Target: HicB-like antitoxin of toxin-antitoxin system domain-containing protein

Target sequence: MKKHYKTLFEPQDEGGYTVTVPSLPGCISEGDSFDEALANIKEAIALYIESLKADGLPAPEENHLFLEIETYIEETTGA

Starting minibinder sequence: NFFSEKEILERFIKFALRYIIYLLEKGRSKRRAKAYVLRLRDLAEKAERSKDEKYSKFASEFIDEVEEGIEKNWSAEEFKELEEEILEKLAKL

This is the structural model for those sequences.
């Protein structure tokens, strides 16, 4: 069964990514590259869902809405 | 069916330990388990907006114990023992 969850990939200063899943609290993984982080979070999601199932709990539905908002920001120029 | 703050913390603890146990049983590196724990701490710090300080402190202490276990090269079985102990403590909280 195919399921969709929104994920957040945060680039790290030293390279690589930390990945979180807002609809699955505590479901986190990481990787030294984008491809590694993607593979790792898929594995983490699968285990998270299996853990819920083992405890007799339903998988949470994806209900997050990510919006890109354009706004005006005042320029902070040095004098 | 929304979870209380205590039930959310319980779910967080259960998954964290089960994921670490999974990584260790599959022979995954200690480095990956350690990287995971650092991200758990980041998440817990962002959730400090919790209105109940006792649960936020409990989460921090839990993460401290997990991090120590990784540094001491605990086996999967030792993390399973921690799960039993920490959940028992949480139930009394």

All structures and binding outcomes here were predicted by computer, and none was measured.

## Variant 1: Arg11Glu

Under Arg11Glu, predicted affinity held steady. Arg11, in the binder's first helix, had only grazed the target's Tyr48, Leu52 and Leu57, and glutamate made no lasting contact. With so little at stake, even a charge reversal seemed tolerable. The starting sequence remained the working design.

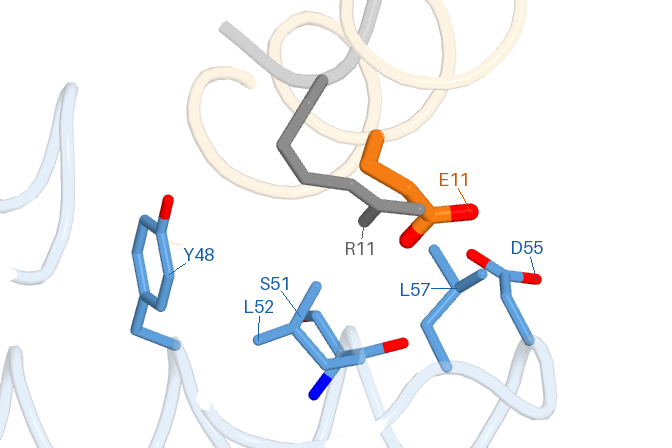
Arg11Glu near the target's Tyr48, Leu52 and Leu57, with the old side chain gray, the new one orange and target residues blue. These views use one predicted model apiece and draw its polar contacts as dashes; only those that persist from model to model count as bonds in the text.

## Variant 2: Tyr22Leu

With Tyr22Leu, affinity was expected to stay put. Tyr22, in the first helix, had hydrogen-bonded to the target's Glu43 and packed against both Glu43 and Leu47. Leucine, which has no hydroxyl, kept only the packing against Glu43. The binder's Lys26 formed a salt bridge to that glutamate, perhaps making up the difference. The mutation was not kept.

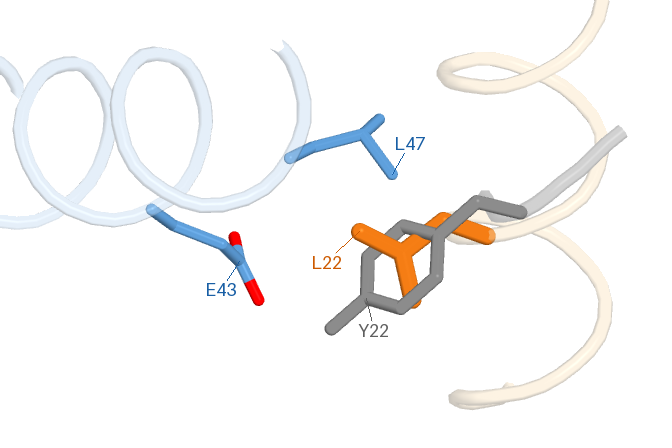
Tyr22Leu beside the target's Glu43 and Leu47.

## Variant 3: Ile8Val, Tyr22Leu

Per the model, binding after Ile8Val and Tyr22Leu moved neither up nor down. Neither residue at position 8 of the first helix held the target, and Leu22 and Lys26 behaved as before. The binder's Arg18 traded its salt bridge to the target's Asp55 for packing against Leu47, while binder Arg32 settled against target Glu30. The working design was unchanged.

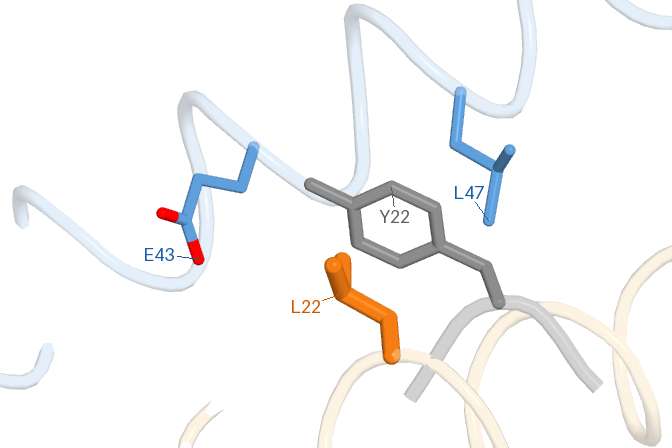
Tyr22Leu with the target's Glu43 and Leu47.

## Variant 4: Lys14Val, Phe15Ile, Tyr22Glu

Together, Lys14Val, Phe15Ile and Tyr22Glu were a predicted loss for binding and were dropped. In the first helix, Lys14 had paired with the target's Asp55, and Phe15 had lain against its Gly26, Cys27, Leu47 and Tyr48. The mutations removed that positive charge and aromatic ring, and put an acid where Tyr22 had met target Glu43. Any of these could have hurt, and the model could not place the binder reliably.

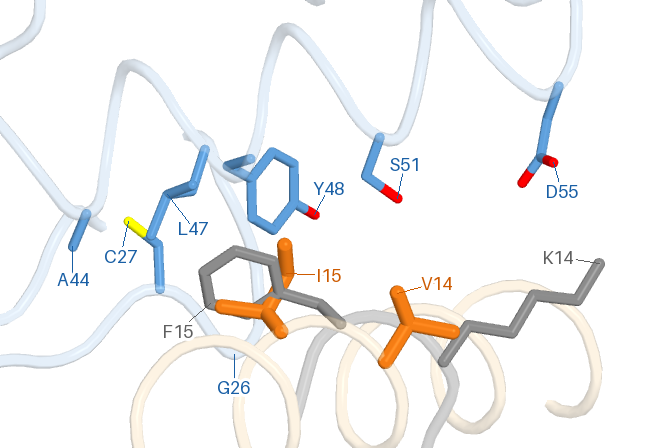
Phe15Ile and Lys14Val near the target's Gly26, Cys27, Leu47, Tyr48 and Asp55.

## Variant 5: Phe15Leu, Arg18Glu, Lys46Leu

The Phe15Leu, Arg18Glu, Lys46Leu mutant looked like a step backward in the prediction and was set aside. Arg18, in the first helix, had hydrogen-bonded to the target's Ser51 and paired with Asp55, which a glutamate would tend to repel. Leucine offered less surface than Phe15, while Lys46, in the second helix, had no stable contact to lose. No dependable complex emerged to test these explanations.

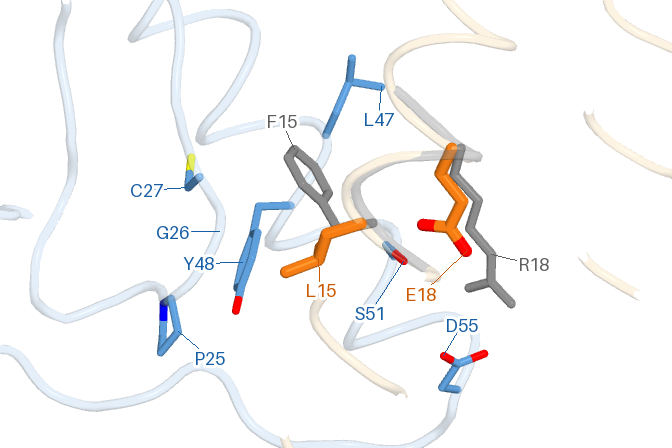
Phe15Leu and Arg18Glu laid onto the earlier design's pose, near the target's Gly26, Leu47, Tyr48, Ser51 and Asp55.

## Variant 6: Phe15Leu, Arg39Asp

Once the binder acquired Phe15Leu and Arg39Asp, the complex was predicted to be less stable, and its arrangement became uncertain. Arg39, in the second helix, had reached the target's strands, hydrogen-bonding to Gln12 and Thr18 and packing against Thr18 and Ile28. Aspartate may have been too short to do the same, though the loss of the Phe15 ring could equally have been responsible. Neither mutation was kept.

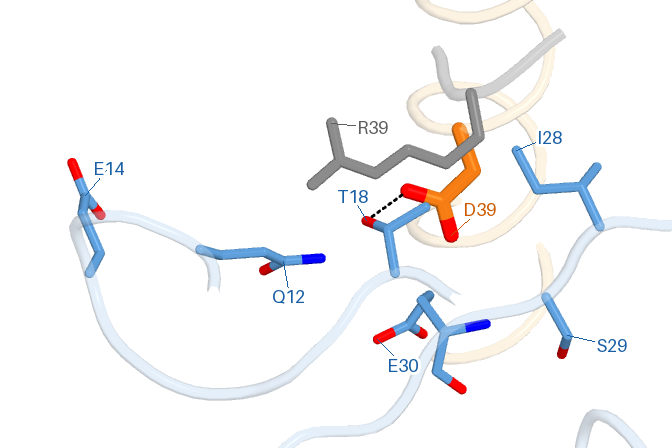
Arg39Asp near the target's Gln12, Thr18 and Ile28.

## Variant 7: Arg39Glu

Under Arg39Glu alone, modelled affinity stayed level. Glutamate preserved the hydrogen bonds to the target's Gln12 and Thr18, and packed against Thr18 and Glu30 where arginine had used Thr18 and Ile28. This suggested that a long polar side chain could serve here with either charge. The working design retained arginine.

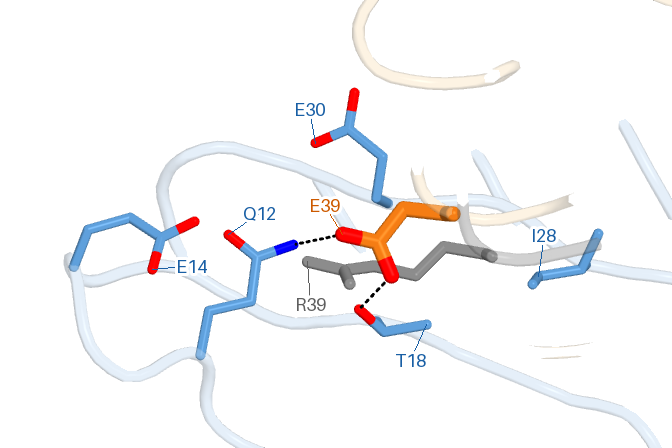
Arg39Glu with the target's Gln12, Thr18, Ile28 and Glu30.

## Variant 8: Lys14Tyr, Phe15His, Arg31His

With Lys14Tyr, Phe15His and Arg31His, affinity was expected to decrease, and the variant was discarded. Tyrosine could not replace the Lys14 salt bridge to the target's Asp55, and histidine brought a smaller, more polar ring to the largely hydrophobic patch under Phe15. Arg31, in the second helix, had made no persistent contact. The first two mutations were the likelier causes, but there was no trustworthy pose to inspect.

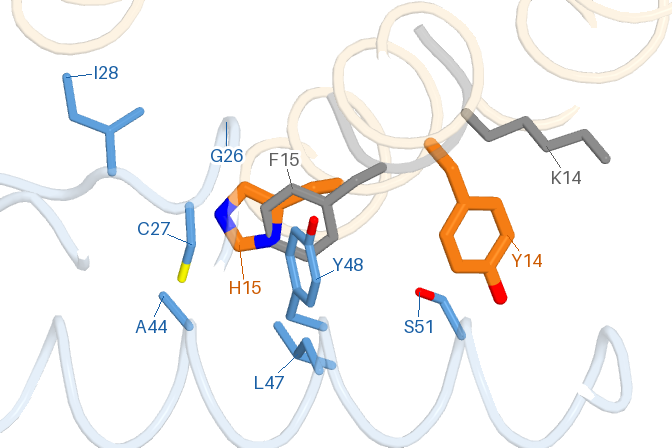
Phe15His and Lys14Tyr near the target's Gly26, Cys27, Leu47 and Tyr48.

## Variant 9: Tyr22Ile, Arg28Ile, Arg32Ala

Per the model, binding after Tyr22Ile, Arg28Ile and Arg32Ala moved downward, and the binder's placement was unresolved. The target's Glu43 lost two polar partners, the hydroxyl of Tyr22 and the charge of Arg28 in the binder's loop. Alanine also removed the long second-helix side chain that had rested on target Asn40. Since Tyr22Leu had been tolerated, the combined loss may have been what mattered. None was carried forward.

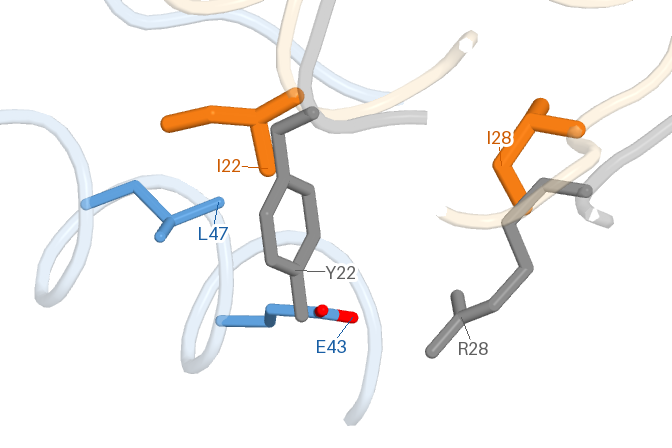
Tyr22Ile and Arg28Ile near the target's Glu43 and Leu47.

## Variant 10: Arg18Asp, Arg31Leu, Arg39Leu

Arg18Asp, Arg31Leu and Arg39Leu amounted to a computed loss for binding and were not kept. Aspartate put a negative charge where Arg18 had paired with the target's Asp55, and Leu39 could not hydrogen-bond to target Gln12 or Thr18. Removing these arginines, including the uninvolved Arg31, also made the binder less positive against an acidic surface. Without a reliable complex, these remained inferences.

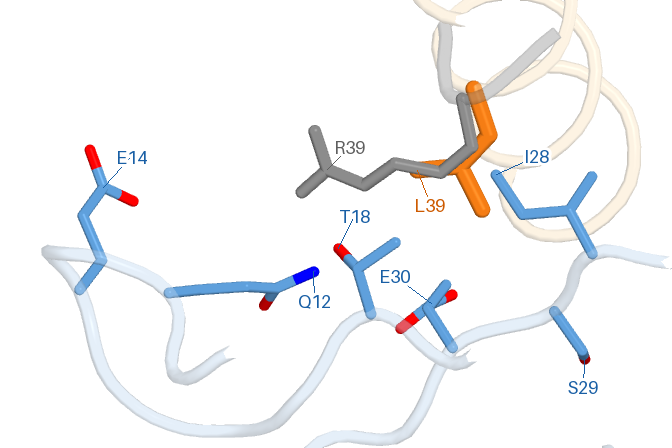
Arg39Leu near the target's Gln12, Thr18 and Ile28.

## Variant 11: Tyr36Ile

The Tyr36Ile mutant looked like a large improvement in predicted binding and became the working design. Tyr36, in the second helix, had packed against the target's Ile28, whereas isoleucine only brushed Ser29 and Glu30 on the same strand.

Contacts also shifted along the first helix. Binder Arg11 gained a hydrogen bond to the backbone of target Ser51, and Lys14 packed against Asp55, although binder Glu10 also came near that like charge. Phe15 left target Leu47, and Arg18 lost its bonds to Ser51 and Asp55. Removing a bulky ring may have let the binder seat differently, but the contacts did not account for so large a gain.

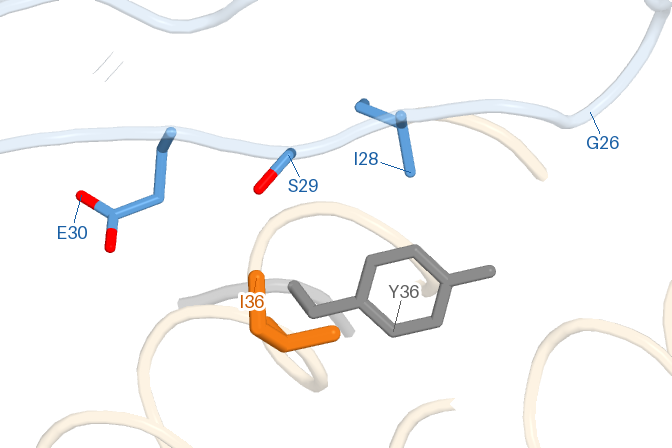
Tyr36Ile beside the target's Ile28, Ser29 and Glu30.

## Variant 12: Lys57Glu

With Lys57Glu in the binder, the complex was predicted to be about as stable as before. Neither side chain at this third-helix position engaged the target, which probably explained why the charge made no difference. Lysine was retained.

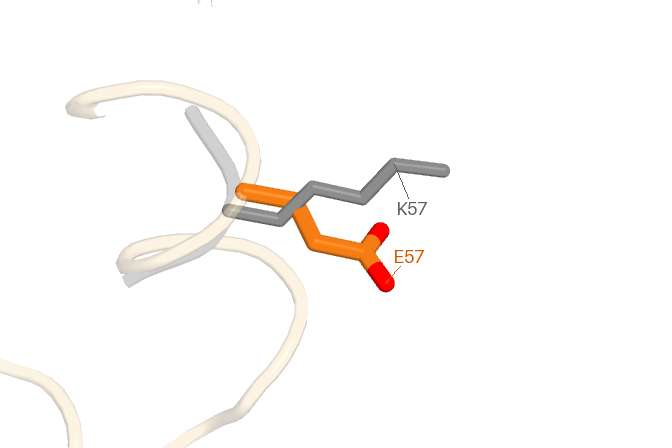
Lys57Glu, with no target residue close enough to be drawn.

## Variant 13: Arg18Val, Ala35Lys, Leu43Tyr

Under Arg18Val, Ala35Lys and Leu43Tyr, predicted affinity went up, and all three joined the working design. Arg18 had by then been lying against the target's Leu47, Glu50 and Ser51, with a salt bridge to Glu50. Valine kept just the hydrophobic contact with Leu47.

In the second helix, Ala35 had hardly reached target Glu30, but lysine packed against it and formed salt bridges to both Glu30 and Asp32. Leu43 had rested on target Gly26 and Ile28, and tyrosine stayed on Gly26 while hydrogen-bonding to its backbone. Binder Arg32 also gained packing on Glu30, Arg39 lost its hydrogen bond to target Thr18, and Glu10 no longer sat close to target Asp55. The new polar contacts plausibly helped, but no mutation could be credited separately.

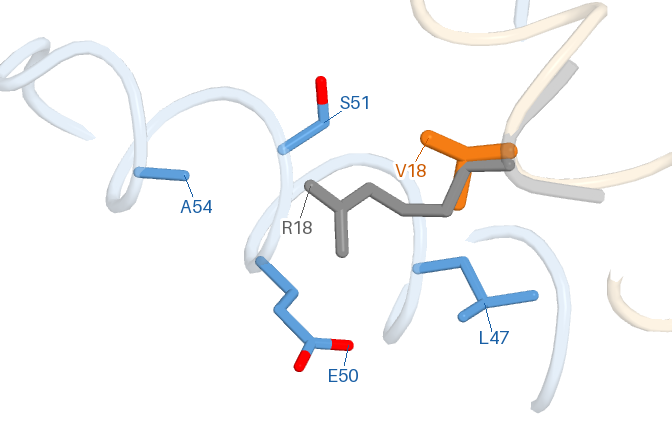
Arg18Val near the target's Leu47, Glu50 and Ser51.

## Variant 14: Arg11Trp, Phe15Leu

With Arg11Trp and Phe15Leu, affinity was expected to fall sharply, and both were dropped. Though marginal at the start, Arg11 now packed against the target's Tyr48 and Leu52, hydrogen-bonded to Ser51 and paired with Asp55. Tryptophan exchanged all of this for contact with target Pro60. Phe15 had covered target Gly26, Cys27, Ala44 and Tyr48, of which leucine reached only Tyr48. Binder Lys14 also lost its packing on Asp55. Weakening neighboring anchors probably outweighed the recovered hydrogen bond from Arg39 to target Thr18.

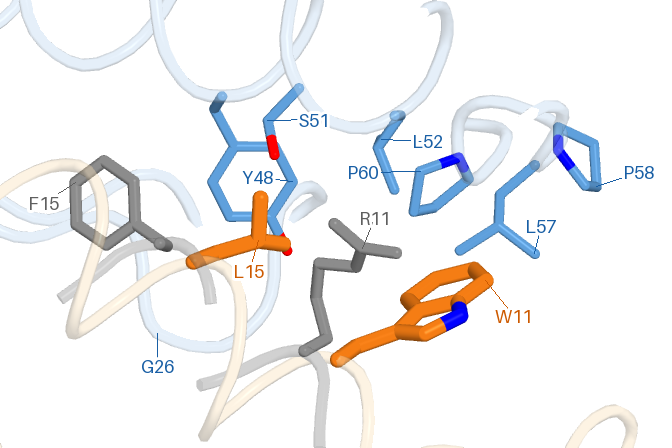
Arg11Trp and Phe15Leu among the target's Gly26, Tyr48, Ser51, Leu52 and Pro60.

## Variant 15: Phe3Trp, Ser50Thr

Per the model, binding after Phe3Trp and Ser50Thr moved upward, and both entered the working design. Phe3, in the binder's N-terminal loop, had found no lasting partner, but the larger tryptophan reached the target's hydrophobic Pro25 and Leu52. Position 50, in another loop, had no regular contact before or after. Tryptophan was therefore the likelier contributor, though it was not tested alone. The gain came despite Arg11 losing its packing on target Tyr48 and Glu10 again nearing target Asp55.

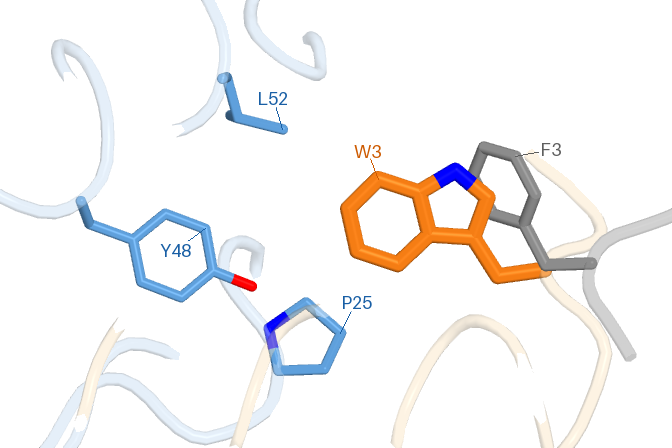
Phe3Trp with the target's Pro25, Tyr48 and Leu52.

## Variant 16: Asn1Ser, Val18Gly

Asn1Ser with Val18Gly was a predicted setback for binding, and neither was kept. Serine gave up only a glancing touch between the binder's N-terminus and the target's Asn63. Glycine lost the packing of Val18 on target Leu47 and also tends to loosen helices, making it the more plausible cause. Elsewhere, binder Arg28 replaced Lys26 as the salt-bridge partner of target Glu43, and Lys14 stopped packing on target Asp55.

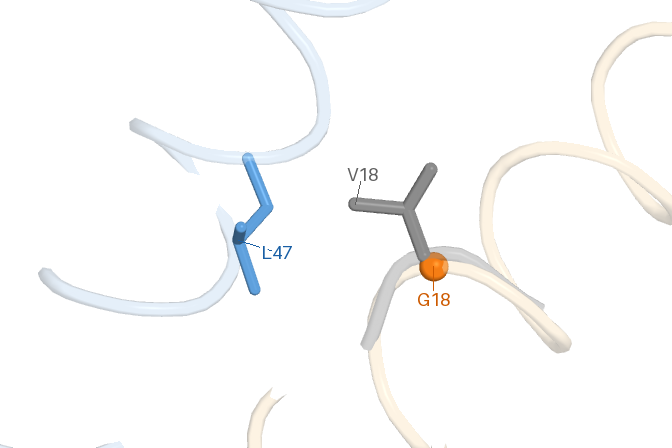
Val18Gly beside the target's Leu47.

## Variant 17: Tyr22Leu, Arg31Glu

The Tyr22Leu, Arg31Glu mutant looked like a large step backward in the model and was discarded. Leu22 again lost the hydrogen bond to the target's Glu43 and the packing on Leu47. Arg31 had by now acquired a salt bridge to target Asp32, whereas glutamate made no stable contact. Binder Lys35 also lost its salt bridge to target Glu30, and Trp3 left target Pro25, with a few new contacts elsewhere failing to compensate.

The earlier tolerance of Tyr22Leu pointed toward the charge reversal beside an acidic patch. However, the interface had changed since then, so Tyr22 might also have become more important.

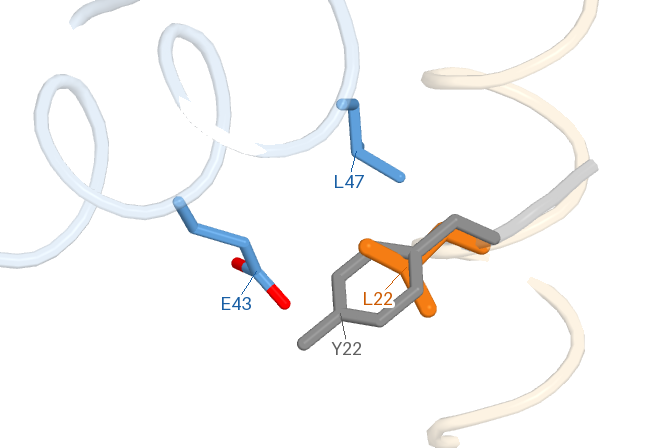
Tyr22Leu next to the target's Glu43 and Leu47.

## Final design and target preferences

Variant 15 was the best design overall, with far better predicted binding than the start and a confidently modelled interface. It carried Phe3Trp, Arg18Val, Ala35Lys, Tyr36Ile, Leu43Tyr and Ser50Thr.

Final sequence: NFWSEKEILERFIKFALVYIIYLLEKGRSKRRAKKIVLRLRDYAEKAERTKDEKYSKFASEFIDEVEEGIEKNWSAEEFKELEEEILEKLAKL

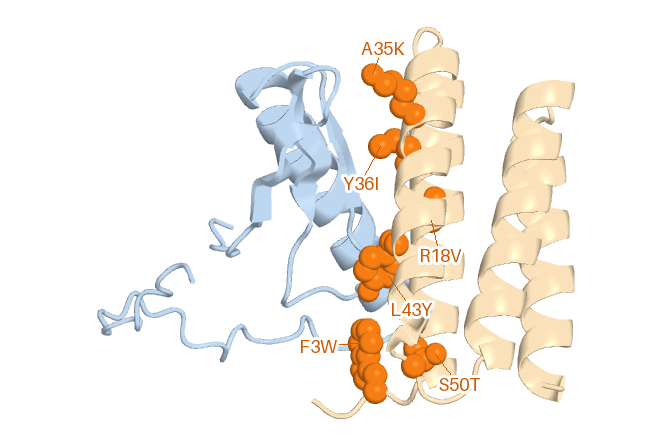
The final complex, with the target pale blue, the binder pale orange and side chains that differ from the start as orange spheres.

The predictions favored a hydrophobic center on the binder's first helix. Phe15 covered the target's Gly26, Cys27, Ala44 and Tyr48, while Val18, Tyr19 and Tyr22 gathered on its Leu47. The two tyrosines also hydrogen-bonded to target Ser29 and Glu43, respectively, and a large aromatic at binder position 3 extended the packing to target Pro25 and Leu52.

Around this center, they favored long, positive side chains: binder Arg11 and Lys14 for target Asp55, Lys26 for Glu43, and Arg31, Arg32 and Lys35 for the acidic patch around target Glu30 and Asp32. On the second helix, isoleucine in place of tyrosine at position 36 was the only gain traced to a single mutation. Tyr43 supplied a hydrogen bond to the backbone of target Gly26, and position 39 accepted either arginine or glutamate in the starting design.

The predictions argued against replacing Phe15, putting glycine or an acid at binder position 18, and removing the positive charge at 14 or, once they had formed salt bridges, at 11 and 31. Each of these warnings came from combined mutations, so the individual costs remained uncertain.